User: How can a binder cover exposed nonpolar side chains and a strand's backbone while also satisfying the charged helices beside them? That is the problem at this site on D,D-heptose 1,7-bisphosphate phosphatase from an Armatimonadota bacterium.

Target: MKAAFLDRDGVINEDRDDYVKNIRELKIYPHAPEAIKCLNEAGYVVVVVSNQQGVAKGVLSEDDLRMIEKEITRRVEAAGGCIAAFYYCKHLASENCACRKPKPGMLFQAADDLGIDLTQSVMIGDTERDVQAGKSAGCRTVLLLTGKLTKEDVKTFACKPDDVASDLREATERLCAPDPAR

Starting nanobody: QVQLQESGGGLVQPGGSLRLSCAASGFPFRFPIMGWVRQAPGEGREWVSAITLRASKIYYADSVKGRFTIARDNVKNTLYLLMDSLKSDDTAVYYCARTLHMPVRDVDYYDYWGQGTQVTVSS

Folding the sequences together gives this model.
Amino acid sequence: MKAAFLDRDGVINEDRDDYVKNIRELKIYPHAPEAIKCLNEAGYVVVVVSNQQGVAKGVLSEDDLRMIEKEITRRVEAAGGCIAAFYYCKHLASENCACRKPKPGMLFQAADDLGIDLTQSVMIGDTERDVQAGKSAGCRTVLLLTGKLTKEDVKTFACKPDDVASDLREATERLCAPDPAR
Amino acid sequence: QVQLQESGGGLVQPGGSLRLSCAASGFPFRFPIMGWVRQAPGEGREWVSAITLRASKIYYADSVKGRFTIARDNVKNTLYLLMDSLKSDDTAVYYCARTLHMPVRDVDYYDYWGQGTQVTVSS
Repeated sequence: MKAAFLDRDGVINEDRDDYVKNIRELKIYPHAPEAIKCLNEAGYVVVVVSNQQGVAKGVLSEDDLRMIEKEITRRVEAAGGCIAAFYYCKHLASENCACRKPKPGMLFQAADDLGIDLTQSVMIGDTERDVQAGKSAGCRTVLLLTGKLTKEDVKTFACKPDDVASDLREATERLCAPDPAR
Repeated sequence: QVQLQESGGGLVQPGGSLRLSCAASGFPFRFPIMGWVRQAPGEGREWVSAITLRASKIYYADSVKGRFTIARDNVKNTLYLLMDSLKSDDTAVYYCARTLHMPVRDVDYYDYWGQGTQVTVSS
């Protein structure tokens, strides 16, 4: 079984410097639900892996996180897509846990829980931490330029992605489309 | 629209067996983690069992382990619960539901609840 591991913030929804705290702050990219459907149709199990230290900081509650997750799920399903599971790291960065990206702990846990072959899987994120987590897990990596990063910034990465795309729509078009040169 | 429809409940004597079914429609059934939750009269909801999308992991509450068997048929879009050695404490309305969250025993993360099927174990 192959998976598409997606970061949440900056991949499915717009990122915020002060955390996405509730449904009113949640701005799901209009293309994201359909992109997830396309990944499903290409045989990927879609799994969300997200650092959410705002929970430990008390900026949002467990209930807030659950409501955001339900709204993302509702929008994806309305488009005909499916997310198989969400994995969150709710620890502070200072706790040195095993699950917080750039560590691959959430990807390893998902692979064990769901029977995923990481070598046939992809990690899609918008930060170098996402790229490093994916490479450490043995996944192909795709970086999205949905935040403040430019292609020039990517040249400075210590951990380079296998591919770069402007957003999740472009990334999924490449992952889902047959090779046109064939 | 997502729909889950439980069936197979009924009245049974202690030590008896029942097979519950849950027919699913309106979503790609083969992807979600599916589970069973029960609610006895005047009680909160109690998590019973869960099964991952390819049955790579199966989970049971201690109260039912060794007596209940969960299964899924991704071709027929159906979830099953085979209940053996039934006890009066198993009397409840049984719901199938899905979760997108690990760990699977947190009932607050289950959604798309069916209407339930009544299981009554009495002599």

Reply: All structures and binding effects here are a computational model's estimates, not measurements. Numbering is sequential along each chain, without an antibody scheme.

The binder's CDR1 lies against target Cys82, and CDR2 reaches target Met1 and Asp112 through Leu114. In CDR3, Leu100 pairs its backbone with target Phe86, while Arg98 forms a salt bridge with target Glu77.

User: Can mutating binder His101 to Leu and Asp108 to Glu be regarded as beneficial?

Reply: No, the pair is predicted to be detrimental. Originally, these CDR3 residues touch target Tyr88 and Arg66, respectively. The variant has no reliable pose, so its contacts cannot explain the loss.

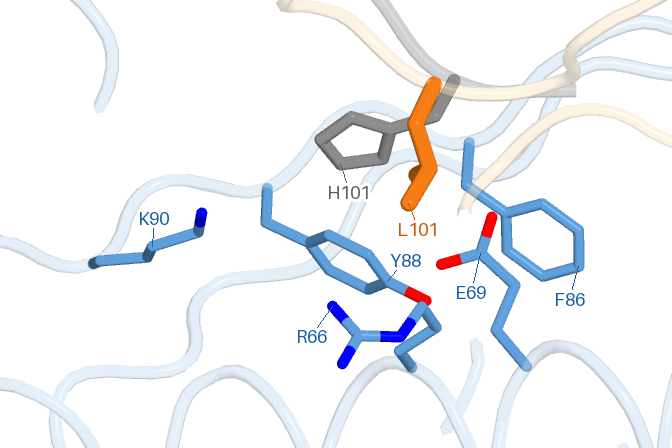
Binder His101 to Leu, with the old side chain gray, the new one orange, and target residues including Phe86 and Tyr88 blue. In every panel, a dashed line is a polar contact in that particular model; the text counts only contacts that most of the models share.

User: What do Pro28 to Glu, Arg54 to His and Lys57 to Tyr do to binding strength?

Reply: Predicted strength decreases. In the start, binder Pro28 meets target Cys82, Arg54 meets target Met1, and Lys57 bridges to target Asp112 and Asp113. Removing that lysine's charge may hurt, but the mutations are not separated and the new placement is uncertain.

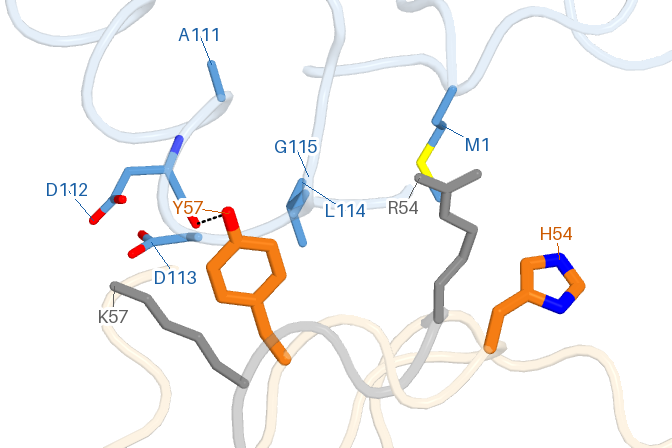
Binder Lys57 to Tyr and Arg54 to His, near target Met1, Asp112 and Asp113.

User: Do Arg54 to Tyr and Tyr109 to Phe strengthen or weaken the complex?

Reply: They weaken the modelled complex. The binder gives up a charge beside target Met1 and a hydroxyl from the ring touching target Arg66 and Glu69. Without a dependable structure, the cause stays open.

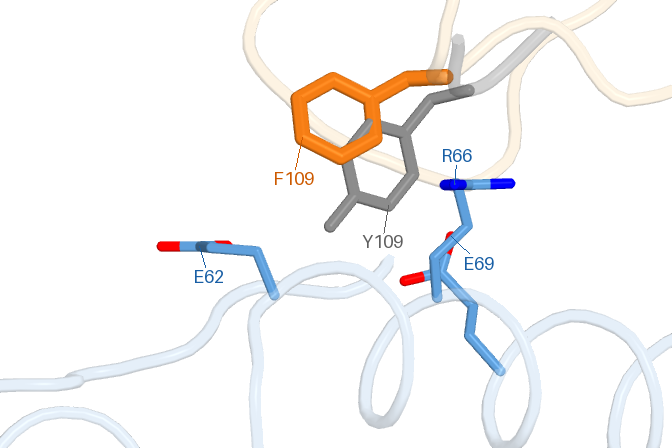
Binder Tyr109 to Phe, laid onto the earlier pose beside target Glu62, Arg66 and Glu69.

User: Tell me whether Pro28 to Gln, Lys57 to Arg and Leu100 to Glu affect binding.

Reply: They seem to: predicted binding weakens. Binder Leu100 normally nestles against target Thr73, Ala84 and Phe86, where burying a carboxylate could be costly. That is only an inference, since the mutations come together and the docking is unresolved.

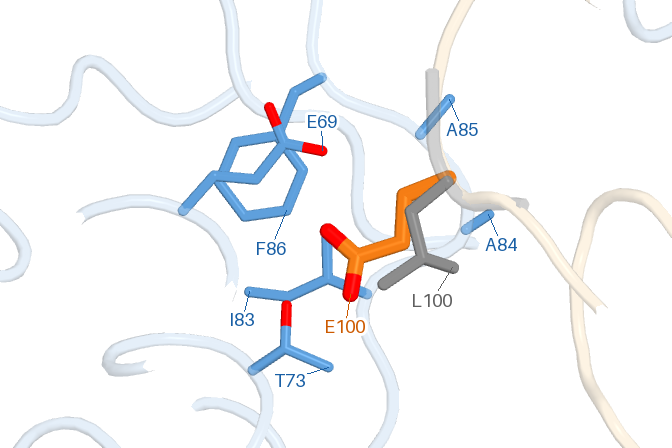
Binder Leu100 to Glu, overlaid on the earlier pose near target Thr73, Ala84 and Phe86.

User: Is Tyr109 to Asp beneficial on its own?

Reply: No, it is computed to be detrimental here. The tyrosine rests against target Arg66 and Glu69, and aspartate offers less packing surface. No trustworthy pose shows what its charge does.

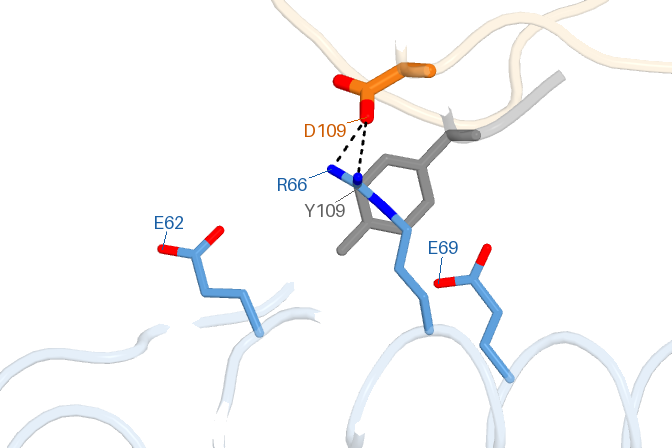
Binder Tyr109 to Asp, with target Glu62, Arg66 and Glu69.

User: Identify the impact of Lys57 to Tyr, Leu100 to Tyr and His101 to Tyr.

Reply: Expected binding strength decreases. The mutations remove the charge paired with target Asp112 and Asp113 and add bulk near target Phe86 and Tyr88. Either could matter, but where the rings settle is unclear.

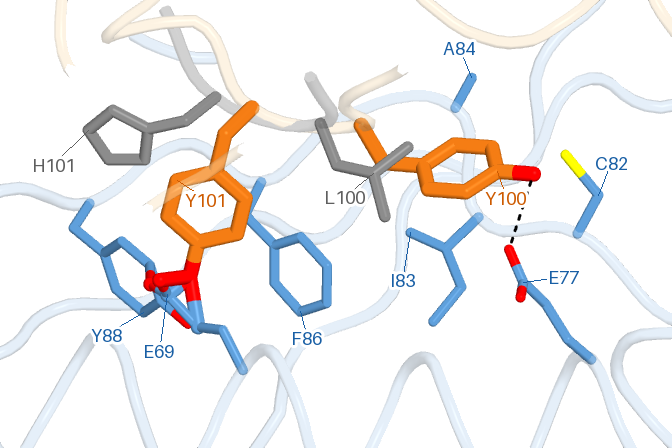
Binder Leu100 to Tyr and His101 to Tyr, near target Ala84, Phe86 and Tyr88.

User: Does His101 to Tyr alone strengthen or weaken the complex?

Reply: It weakens it in the prediction. The histidine lies against target Tyr88, and a larger ring with different hydrogen-bonding geometry may suit that spot poorly. The variant cannot be placed well enough to confirm this.

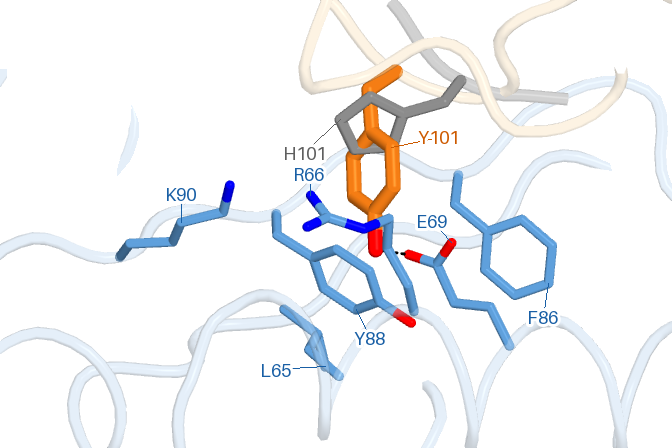
Binder His101 to Tyr, among target Arg66, Glu69, Phe86 and Tyr88.

User: Do Arg98 to Tyr and Met102 to Glu affect binding?

Reply: Apparently so: modelled binding weakens. Tyrosine cannot keep the arginine's salt bridge to target Glu77, and glutamate brings negative charge where methionine touches target Tyr87 and Asp113. Both are plausible costs, though the new geometry is uncertain.

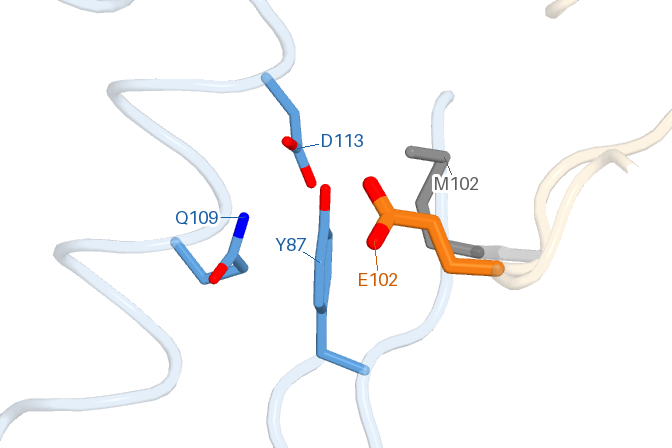
Binder Met102 to Glu, superimposed on the earlier pose near target Tyr87 and Asp113.

User: Can Thr52 to Ser with Tyr109 to Glu be considered beneficial?

Reply: No, the prediction is unfavorable. The binder loses a methyl group near target Leu114 and a ring against target Arg66 and Glu69. No clear binding arrangement emerges to explain the result.

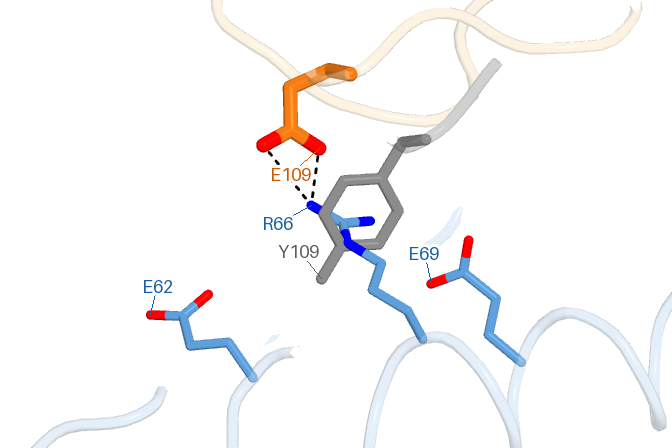
Binder Tyr109 to Glu, beside target Glu62, Arg66 and Glu69.

User: How do Leu53 to Phe and His101 to Tyr change binding strength?

Reply: It is predicted to decrease, so the start remains the running best. Binder Leu53 contacts target Met1, Val45 and Leu114, but the phenylalanine's fit is unresolved. His101 to Tyr is already unfavorable alone, so the phenylalanine need not be responsible.

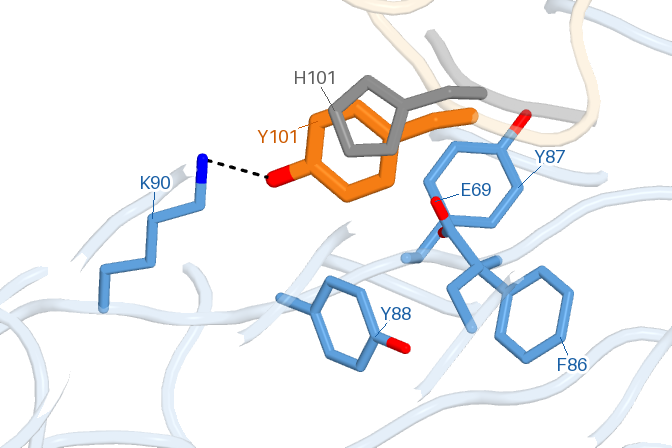
Binder His101 to Tyr, with target Glu69, Phe86 and Tyr88.

User: Do Pro32 to Ala, Ser56 to His and Tyr109 to Asp strengthen or weaken the complex?

Reply: They greatly strengthen the predicted complex, and all three carry forward. Binder Ser56 hydrogen-bonds to the backbone of target Asp113, whereas histidine bonds to the backbones of target Asp112 and Gly115 and lies against Leu114 and Gly115.

Binder Asp109 forms a salt bridge with target Arg66, and binder His101 gains contact with target Arg66, Glu69 and Phe86. Meanwhile, binder positions 31 and 32 release target Cys82, and Lys57 loses its bridge to target Asp113. Since Asp109 alone is unfavorable, its value may depend on the accompanying mutations.

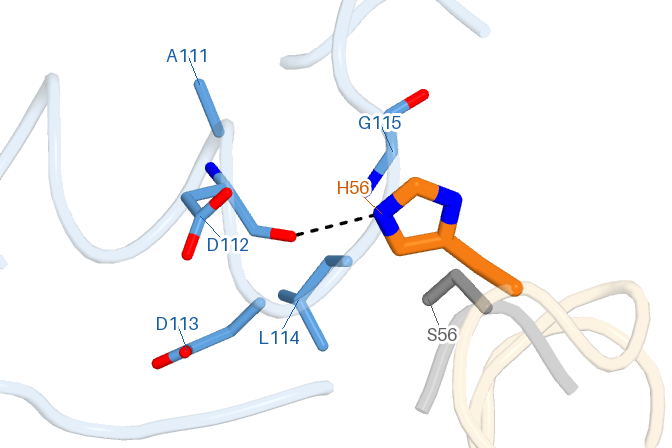
Binder Ser56 to His, beside target Ala111 through Gly115.

User: Tell me whether returning His56 to Ser affects binding.

Reply: It seems to: predicted binding weakens sharply, so histidine stays. Serine bonds to the backbone of target Leu114 but loses the histidine's packing and its bonds to target Asp112 and Gly115. This reversal isolates His56 as important, probably because its ring both spans those backbone groups and covers the surface between them.

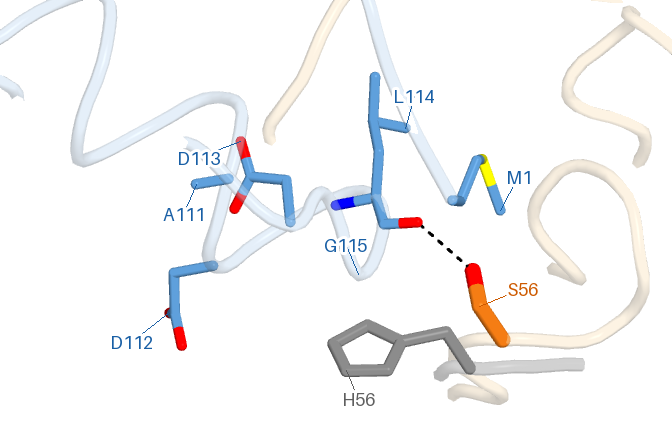
Binder His56 to Ser, near target Asp112, Leu114 and Gly115.

User: Is Pro28 to Ile beneficial for engaging the target?

Reply: Yes, it is predicted to help, and it joins the running best. Isoleucine keeps this CDR1 position's contact with target Cys82 and also reaches target Asn40. The broader packing may outweigh the contacts lost between binder His101 and target Phe86, and between binder Tyr112 and target Glu77.

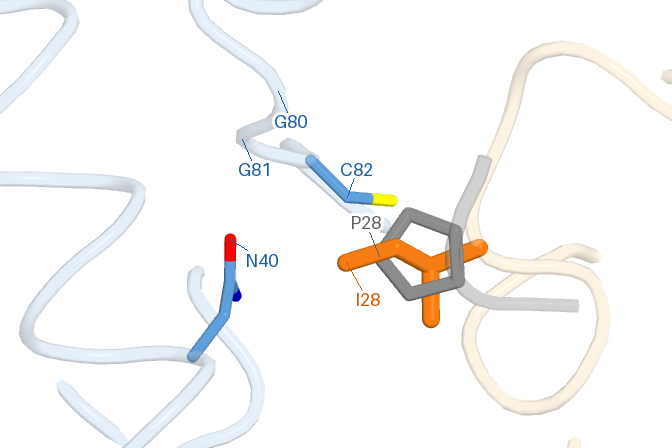
Binder Pro28 to Ile, beside target Asn40 and Cys82.

User: Identify the impact of Arg30 to Lys and Tyr112 to Val.

Reply: Computed binding strength increases, and both are kept. Binder Arg30 only grazes target Asn40, as Tyr112 does target Thr73 and Glu77, and neither replacement makes a lasting contact. Binder His101 regains target Phe86 and hydrogen-bonds to its backbone, while Met102 leaves target Tyr87. The benefit may be indirect and cannot be assigned to either mutation.

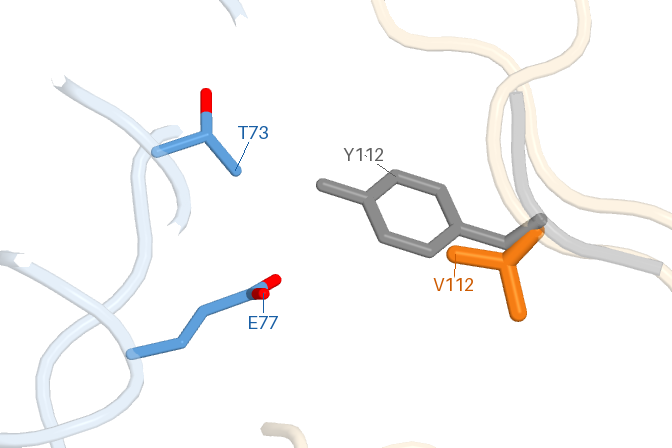
Binder Tyr112 to Val, with target Thr73 and Glu77.

User: Do Met102 to Ile and Asp109 to Tyr strengthen or weaken the complex?

Reply: They are expected to weaken it and are not kept. Isoleucine still touches target Asp113. Tyrosine trades the salt bridge with target Arg66 for packing there and hydrogen bonds to target Glu62 and Arg66. Binder Lys57 regains its bridge to target Asp113, but His101 loses target Arg66. The charge pair at position 109 may be preferable in this background, though isoleucine could also be responsible.

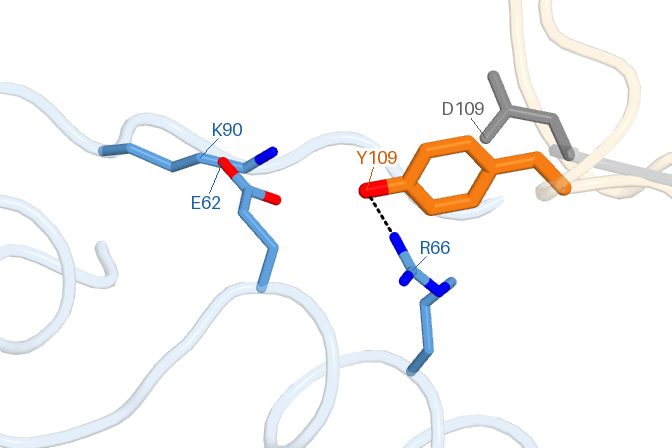
Binder Asp109 to Tyr, near target Glu62, Arg66 and Lys90.

User: Does Arg54 to Phe affect binding?

Reply: It doesn't appear to in the prediction, so arginine stays. Both side chains lean on target Met1, suggesting that this contact needs no positive charge.

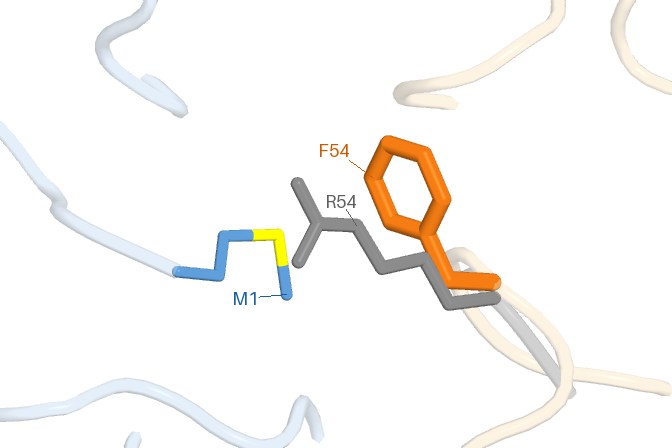
Binder Arg54 to Phe, beside target Met1.

User: Can Leu53 to Val be regarded as beneficial?

Reply: No, it is modelled as detrimental. Leucine reaches target Met1 and Val45, whereas valine keeps only Met1 and is probably too short for this nonpolar patch. Binder His101 also loses target Arg66.

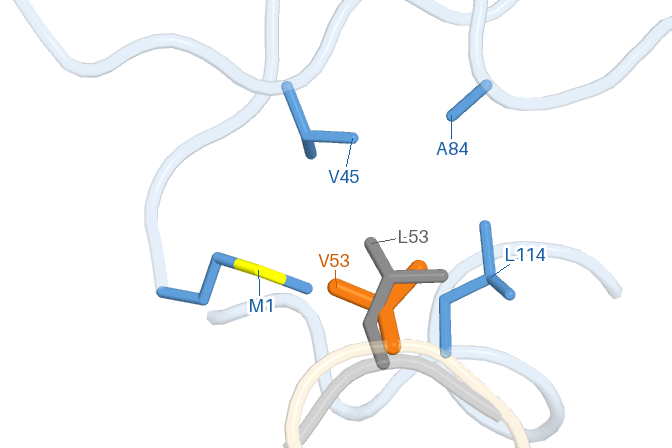
Binder Leu53 to Val, among target Met1, Val45, Ala84 and Leu114.

User: What does Thr52 to Ser do to binding strength?

Reply: Predicted strength decreases. Either residue merely brushes target Asp113, so local contacts do not explain it. Binder His101 again loses target Arg66, and threonine's methyl group might help shape CDR2.

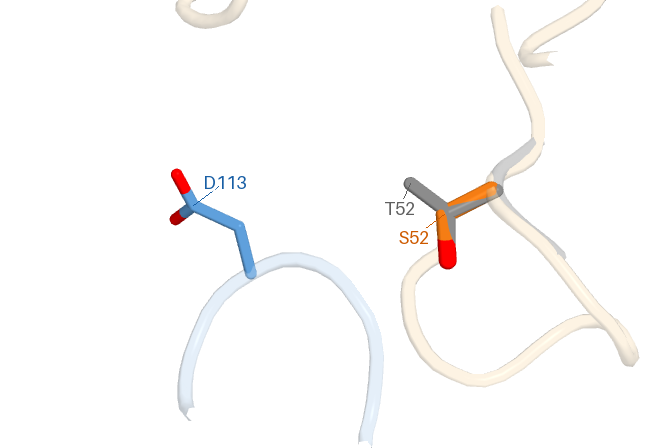
Binder Thr52 to Ser, near target Asp113.

User: Which design is best overall, and what does this target want?

Reply: The best carries Pro28 to Ile, Arg30 to Lys, Pro32 to Ala, Ser56 to His, Tyr109 to Asp and Tyr112 to Val. It has a confidently modelled interface and is predicted to bind far better than the start.

Its sequence: QVQLQESGGGLVQPGGSLRLSCAASGFIFKFAIMGWVRQAPGEGREWVSAITLRAHKIYYADSVKGRFTIARDNVKNTLYLLMDSLKSDDTAVYYCARTLHMPVRDVDDYDVWGQGTQVTVSS

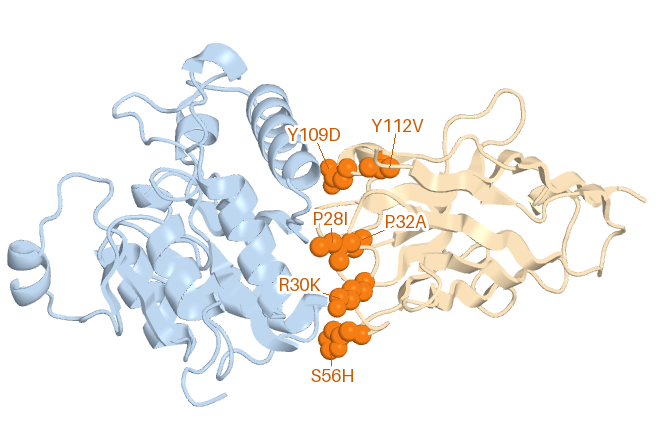
The final complex, with the target pale blue, the binder pale orange and side chains differing from the start as orange spheres.

The predictions most clearly favor histidine at binder position 56, bonding to the backbones of target Asp112 and Gly115. They also favor nonpolar side chains with enough reach: Ile28 against target Asn40 and Cys82, and Leu53 against target Met1 and Val45. Binder Leu100 and His101 hold the strand at target Phe86 through packing and hydrogen bonds.

Around these, the favored design pairs binder Lys57, Arg98 and Asp109 with target Asp112, Glu77 and Arg66, respectively, although no variant isolates a benefit from those bridges. Binder position 54 tolerates phenylalanine, and Lys30 with Val112 is favored as a pair.

The predictions argue against trimming binder Thr52, Leu53 or His56, or putting tyrosine at 101. Less certainly, because the evidence comes from combined mutations, they disfavor acids at 100 or 102 and losing the positive charges at 57 or 98.